# Swapping side chains in a minibinder against a PC4 domain protein

The target is a transcriptional coactivator p15 (PC4) C-terminal domain-containing protein from Alphaproteobacteria.

Target sequence: MATNTKKSKKSKNQPVEKMRNGSIVATIWKNESEKGAFFSVTFARTYKDADGDYHDVNSFSGTQLLQLAKLANEADTRVRKLRQDERATDDDEDDQEEAA

Starting minibinder: SIYFALRIIAQILKNMSLKELKKVLKEAKKDLKGADKDDYETIIMYKYIIIIVEIEIKAKSAQ

Co-folded model of the target and the binder:
């Protein structure tokens, strides 16, 4: 039987931008819901094997962690600008997704 | 902001083994020692990374 789970069936989750630092990729997603748009970021480190295929990995060297930190900081700045641009085109609604 | 960056790093560290965390700690300390002393952002980021790696190592070692 159906549950009372309220999943955002009207949500559209689409990648709007990718940013890179070395082998690390940040993907910015725009999620549209009935409460408005919000943005999220996912990070992946990839390598290319001998056959040319890319693989995601979850191990990081100290240098790659710095690359990730710098990329994450840049992505956060980009997301803040995207949120600001959404407010400029929407009404006076606050799209505040505070980091916990 | 640096808060966002550190939160992402902390999430990654939780998925790493104790062996990997100790290796990363050694690498981060080496990189900090060799960093350009005028590159304040890099130095600060490494210092914070080292702190959260040490916290995670302690957490994994305690259980």
């Amino acid at each position: 039987m159906a549950t009372n789970t309220k999943k955002s069936k009207k949500s559209k989750n689409q990648p709007v931008e990718k940013m890179r630092n070395g082998s690390i990729v940040a993907t910015i997603w725009k999620n549209e819901s009935e409460k408005g748009a919000f943005f999220s970021v996912t990070f992946a480190r990839t390598y290319k094997d001998a056959d040319g295929d890319y693989h995601d990995v979850n191990s990081f060297s100290g240098t790659q962690l710095l690359q990730l930190a710098k990329l994450a900081n840049e992505a956060d700045t980009r997301v803040r600008k995207l949120r600001q641009d959404e407010r400029a085109t929407d009404d006076d609604e606050d799209d505040q997704e505070e980091a916990a | 902001s640096i808060y966002f960056a550190l939160r992402i790093i902390a999430q990654i560290l939780k998925n790493m083994s104790l062996k990997e965390l100790k290796k990363v700690l050694k690498e981060a300390k080496k990189d900090l020692k060799g960093a350009d002393k005028d590159d304040y952002e890099t130095i600060i980021m490494y210092k914070y990374i080292i702190i959260i790696v040490e916290i995670e190592i302690k957490a994994k070692s305690a259980q």

Every structure and every effect on binding described here is a computed prediction, not a measurement.

## T42V + Y46H

In the binder's third helix, Thr42 and Tyr46 both rest against the target's Leu66, and Thr42 also hydrogen-bonds to its Lys70. The mutant scores below the starting design, which remains the current lead. No reliable pose emerges. Valine lacks threonine's hydroxyl, and histidine offers leucine a smaller, more polar ring, so either swap could be responsible.

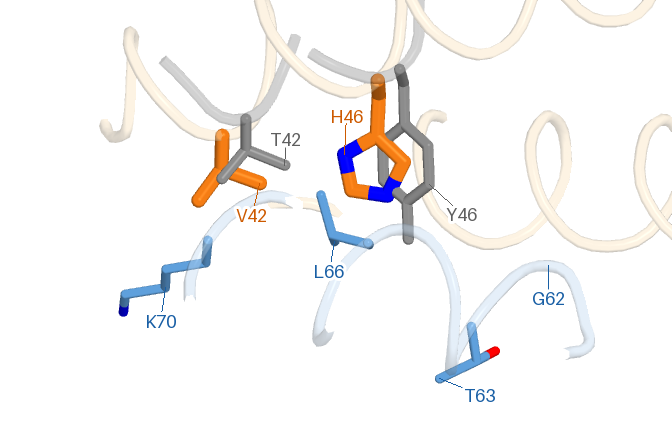
T42V + Y46H near target Gly62, Thr63, Leu66 and Lys70, with old side chains in gray, new ones in orange and target residues in blue. The close-ups each come from a single predicted structure, whose polar contacts are dashed; the text goes by what most predictions agree on, which may be fewer bonds.

## F4Y + M45L

Phe4, in the binder's first helix, touches target Phe43, Ala72 and Asp76, while Met45, in the third, meets Ala69, Lys70 and Asn73. This pair comes out ahead in the prediction and becomes the current lead.

Tyr4 keeps the same partners, Leu45 retains Ala69 and Lys70, and binder Asp39 gains a salt bridge to Lys70. The less flexible leucine may suit this helical surface, but its contribution cannot be separated from tyrosine's.

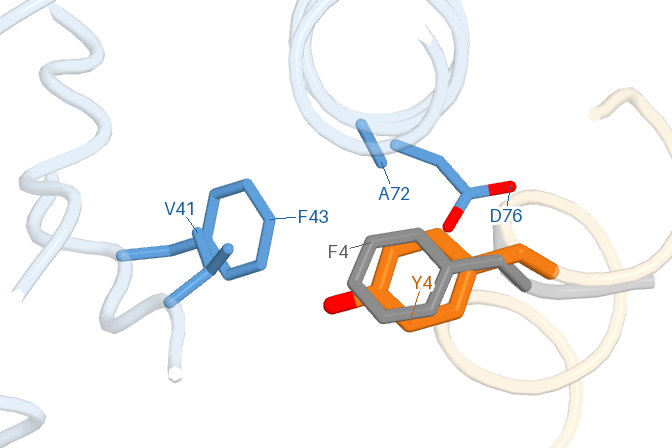
F4Y beside target Val41, Phe43, Ala72 and Asp76.

## A28N

Ala28, in the binder's second helix, leans on target Leu66. With asparagine there, the mutant scores above the current lead and replaces it.

Asn28 hydrogen-bonds to the backbone of target Gly62, probably anchoring this edge in a way a methyl group cannot. Binder Thr42 and Leu45 settle against Leu66, and Thr42 regains its bond to Lys70. In exchange, binder Ser1 loses its side-chain bond to target Asp76, and binder Ile12 and Met16 leave target Leu65.

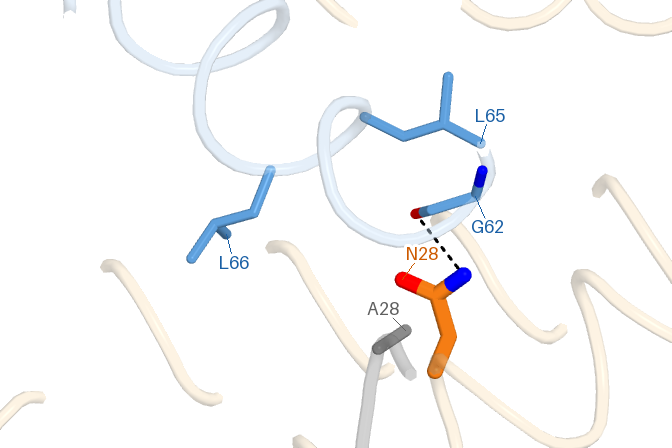
A28N beside target Gly62, Leu65 and Leu66.

## Y4D + T42A

The binder's Tyr4 lies across target Phe43, Ala72 and Asp76, and its Thr42 engages Leu66 and Lys70. The prediction puts this mutant far behind the current lead, with no dependable placement on the target. Aspartate removes the ring and would bring a negative charge close to Asp76, a plausible cause, although Thr42 loses its hydroxyl at the same time.

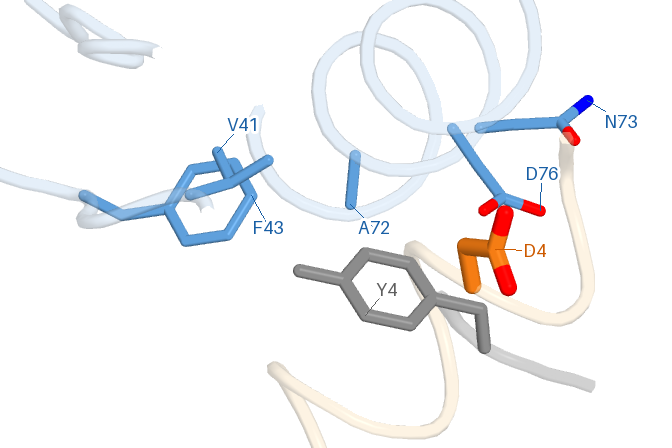
Y4D laid onto the earlier design's pose, with target Val41, Phe43, Ala72, Asn73 and Asp76.

## I12Y + T42A

Here the same Thr42 swap joins one at Ile12, a first-helix residue touching the target's Phe60 loop. The mutant scores about level with the current lead, which stays.

Tyr12 hydrogen-bonds to the target backbone at Phe43 and touches Asn58, Phe60 and Leu68. Ala42 keeps Leu66 but loses Lys70, and the binder's Ser1 recovers its side-chain bond to target Asp76. Gains may offset losses here. Since Ala42 can be tolerated, Asp4 looks the likelier problem in the previous mutant.

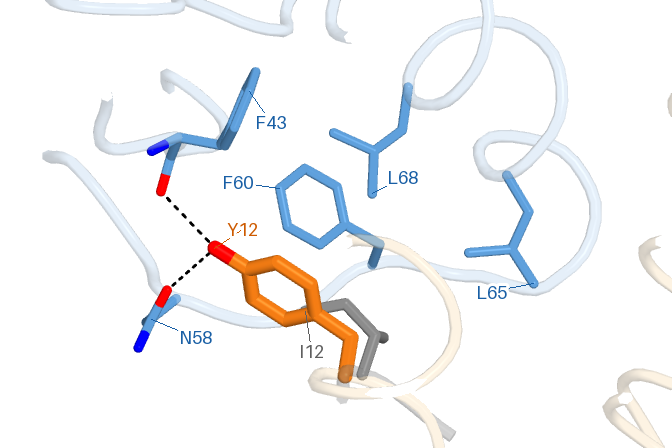
I12Y among target Phe43, Asn58, Phe60, Leu65 and Leu68.

## I8V + I12A

Both swaps shrink first-helix residues of the binder: Ile8, which contacts target Phe43 and Leu68, and Ile12, beside Phe60. Predicted binding is essentially unchanged, and neither swap is kept.

Val8 holds both partners and adds Ala72, while Ala12 still reaches Phe60. Binder Ser1 regains its side-chain bond to target Asp76, and binder Glu27 leaves target Thr63. This nonpolar patch apparently accepts smaller side chains.

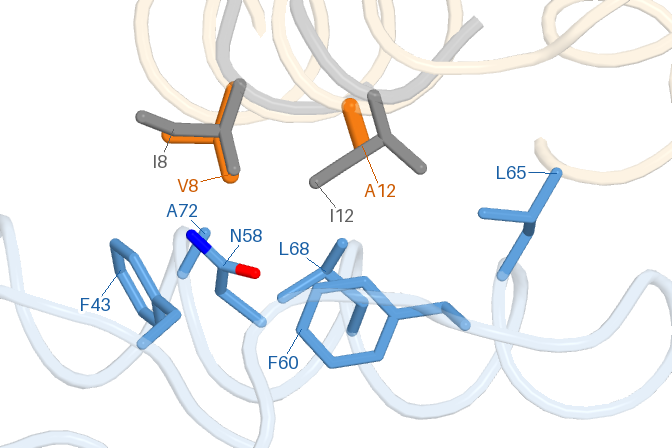
I8V + I12A with target Phe43, Asn58, Phe60, Leu65, Leu68 and Ala72.

## A5E + E41K

The binder's Ala5 nestles against target Ala69, Ala72 and Asn73, whereas its third-helix Glu41 only grazes Lys70 and Asn73. This mutant scores far below the current lead and has no convincing pose. Glutamate probably fits poorly in a snug site lined with alanines, and Lys41 could repel the target's Lys70.

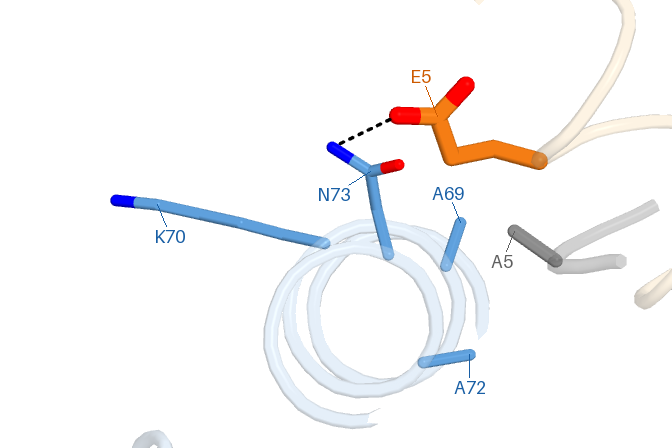
A5E beside target Ala69, Lys70, Ala72 and Asn73.

## S1F

Ser1, at the binder's N-terminal tip, makes backbone hydrogen bonds to target Asn73 and Asp76. Phenylalanine comes out far behind in the prediction.

The ring lies against Asp76 and Arg80, but those hydrogen bonds vanish. Binder Ala5 also loses target Asn73, and binder Glu27 loses target Thr63. The bulky side chain seems to displace the tip from its polar anchor.

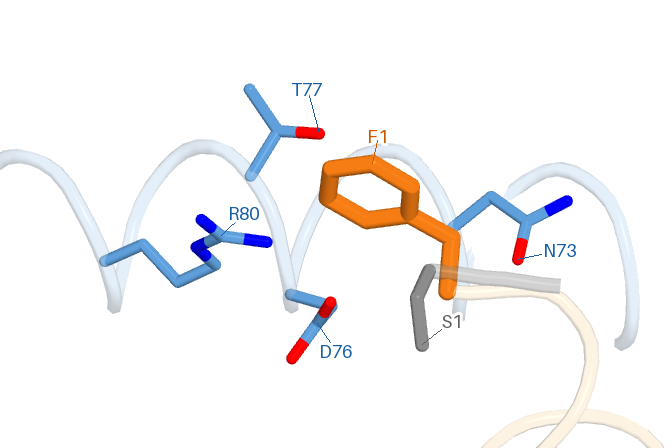
S1F near target Asn73, Asp76, Thr77 and Arg80.

## I12K

This swap returns to the binder's Ile12, next to target Phe60. Lysine scores far below the current lead, and the complex cannot be modelled with confidence. Both tyrosine and alanine were tolerated here in paired swaps, so the likely trouble is not size but a charge placed among the target's Phe60, Leu65 and Leu68.

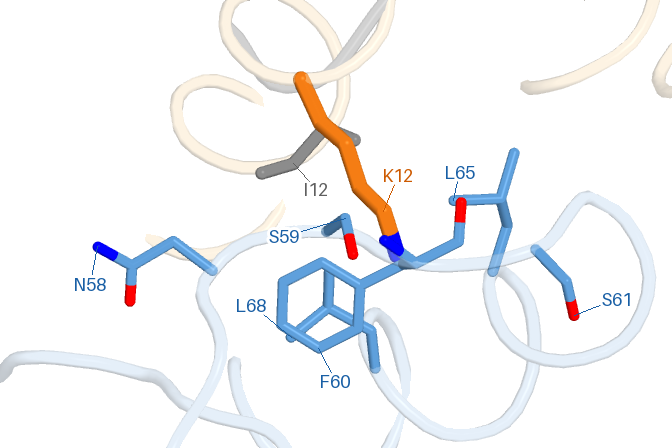
I12K laid onto the earlier design's pose, with target Asn58, Ser59, Phe60, Ser61, Leu65 and Leu68.

## S1T + E27W

The binder's Ser1 bonds through its backbone to target Asn73 and Asp76, and its second-helix Glu27 touches Thr63. Together, the swaps land far behind in the prediction.

Yet Thr1 preserves the backbone bonds, and Trp27 covers target Gly62 as well as Thr63. The contacts do not explain the drop or show which swap causes it.

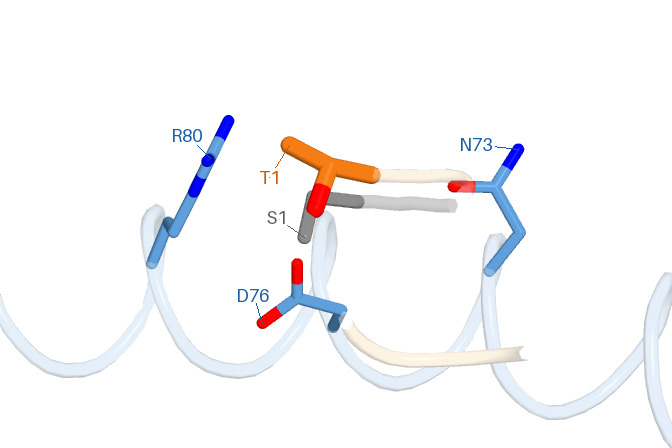
S1T beside target Asn73, Asp76 and Arg80.

## E27H + D31E

Both binder residues face target Thr63 from the second helix, Glu27 in contact and Asp31 just brushing it. The mutant roughly ties with the current lead and is set aside.

His27 keeps Thr63, Glu31 finds no lasting partner, and binder Ser1 picks up its side-chain bond to target Asp76. This edge seems tolerant of polar replacements.

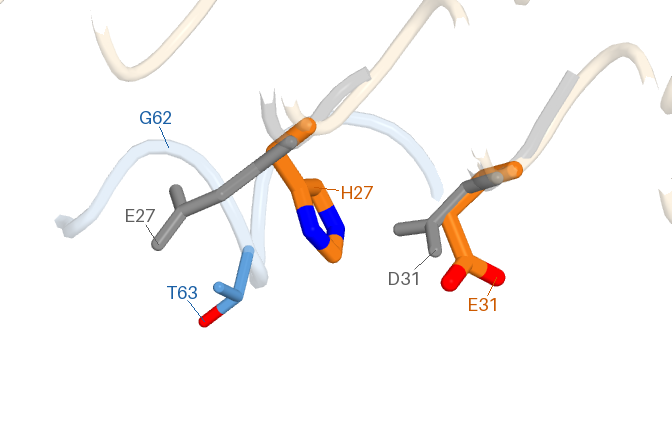
E27H + D31E near target Gly62 and Thr63.

## I8M + E41D

Ile8 of the binder sits against target Phe43 and Leu68, while its Glu41 skims Lys70 and Asn73. The resulting mutant scores far below the current lead.

Met8 touches only Phe43, and the shorter Asp41 makes no consistent contact. Flexible methionine may fill the site less well than branched isoleucine or valine, though the swap at position 41 could also matter.

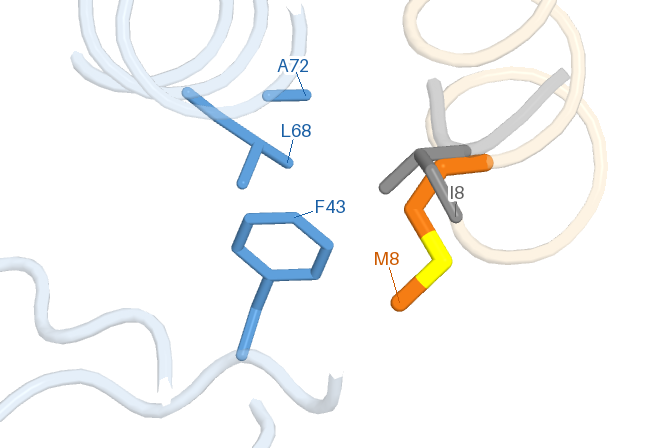
I8M beside target Phe43, Leu68 and Ala72.

## I9V + V24A

Ile9, in the binder's first helix, contacts target Leu65, Leu68 and Ala69, and Val24, in the second, rests on Gly62. Trimming both comes out ahead in the prediction, making this the current lead.

Val9 keeps the same partners, while Ala24 only brushes Gly62 and Leu65. Binder Leu13 now reaches target Leu65, and binder Ile49 reaches Leu66. Less bulk may let the helices sit closer to the target, but neither swap is tested alone.

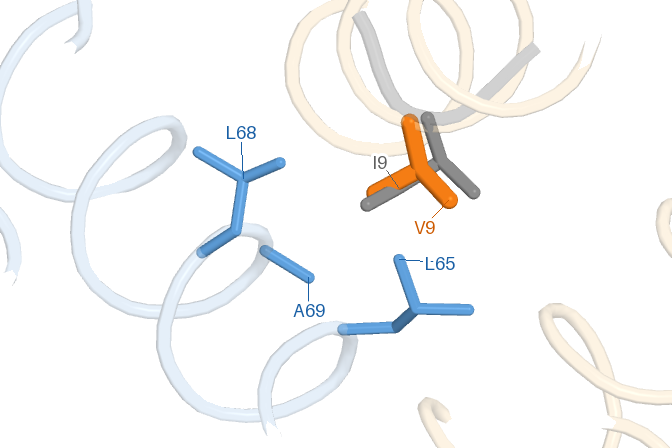
I9V against target Leu65, Leu68 and Ala69.

## Y4L + E41M

In the current lead, binder Tyr4 covers target Ala72 and Asp76, and binder Glu41 is just within reach of Asn73. Predicted binding falls far below that of the current lead.

Leu4 keeps only Asp76 and Met41 remains marginal, although binder Ile2 gains a backbone hydrogen bond to target Asn73. The missing ring is a plausible cause, as is the loss of Glu41's charge.

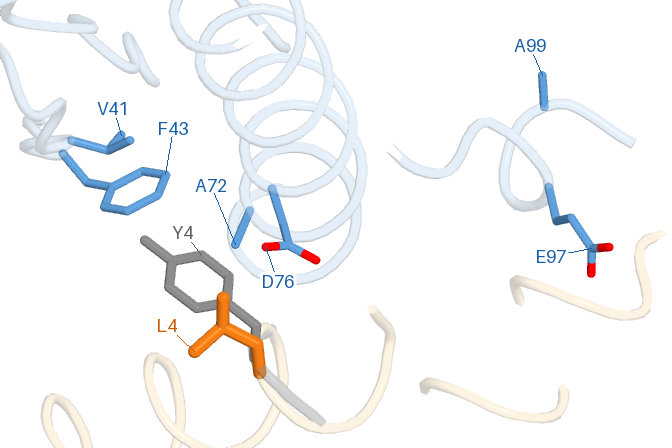
Y4L with target Val41, Phe43, Ala72, Asp76, Glu97 and Ala99.

## I8V + D31G

The binder's Ile8 now touches target Phe43, Leu68 and Ala72, and its Asp31 hardly meets Thr63. This mutant scores about the same as the current lead, which is retained.

Val8 preserves all of isoleucine's partners, and Gly31 has no persistent contact. Valine again appears adequate, and the Asp31 side chain seems to contribute little.

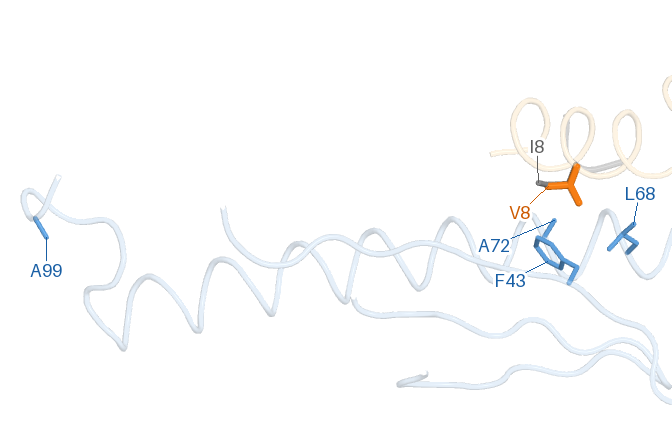
I8V with target Phe43, Leu68, Ala72 and Ala99.

## S1Y

Binder Ser1 bonds to target Asn73 and Asp76 through its backbone, and to Asp76 through its hydroxyl too. With tyrosine, the mutant comes out far behind in the prediction.

Tyr1 keeps the backbone bond to Asp76 and leans on Arg80, but the other bonds disappear, and binder Ala5 loses target Ala72. As with phenylalanine, a ring appears to unseat the tip.

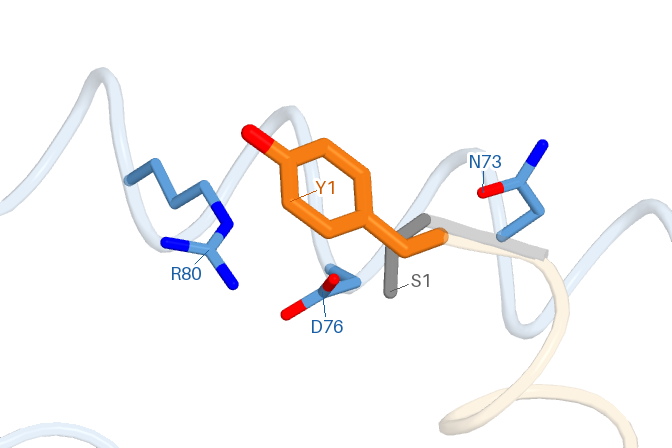
S1Y near target Asn73, Asp76 and Arg80.

## The resulting design

The best design carries F4Y + I9V + V24A + A28N + M45L. It scores far above the starting design, and its interface is predicted with confidence.

Final sequence: SIYYALRIVAQILKNMSLKELKKALKENKKDLKGADKDDYETIILYKYIIIIVEIEIKAKSAQ

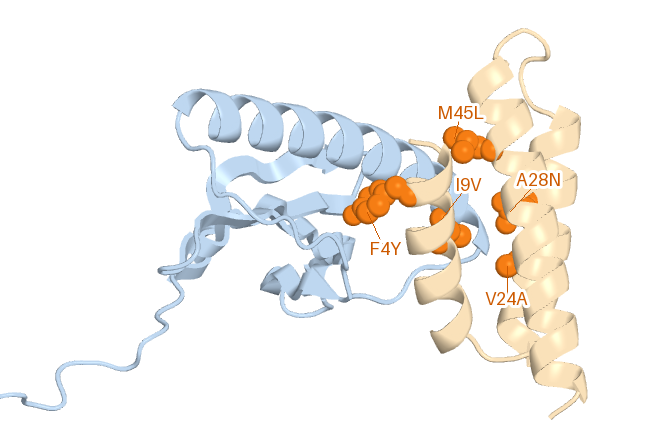
The final complex, with the target in pale blue, the binder in pale orange and the side chains that differ from the start as orange spheres.

## What this target wants from a binder

The predictions favor compact, nonpolar side chains along the target helix bearing Leu65, Leu66, Leu68, Ala69 and Ala72. The binder's first helix supplies alanine at position 5, isoleucine or valine at 8, valine at 9 and leucine at 13, with an uncharged residue at 12 facing target Phe60. An aromatic ring at 4 and alanine at 24 accompany the best results. From the third helix, binder Thr42, Leu45, Tyr46 and Ile49 surround target Leu66.

Hydrogen bonds secure the edges: binder Ser1 to target Asn73 and Asp76, and binder Asn28 to the target's Gly62 backbone. Binder position 31 looks permissive, and 27 accepts glutamate or histidine.

The clearest things to avoid, according to the predictions, are an aromatic ring at binder position 1 and lysine at 12. Paired swaps also cast suspicion on aspartate or leucine at 4, glutamate at 5, methionine at 8, and threonine at 1 with tryptophan at 27. Every mutant that replaces binder Glu41 scores far lower too, but always alongside another swap, so its role remains unresolved.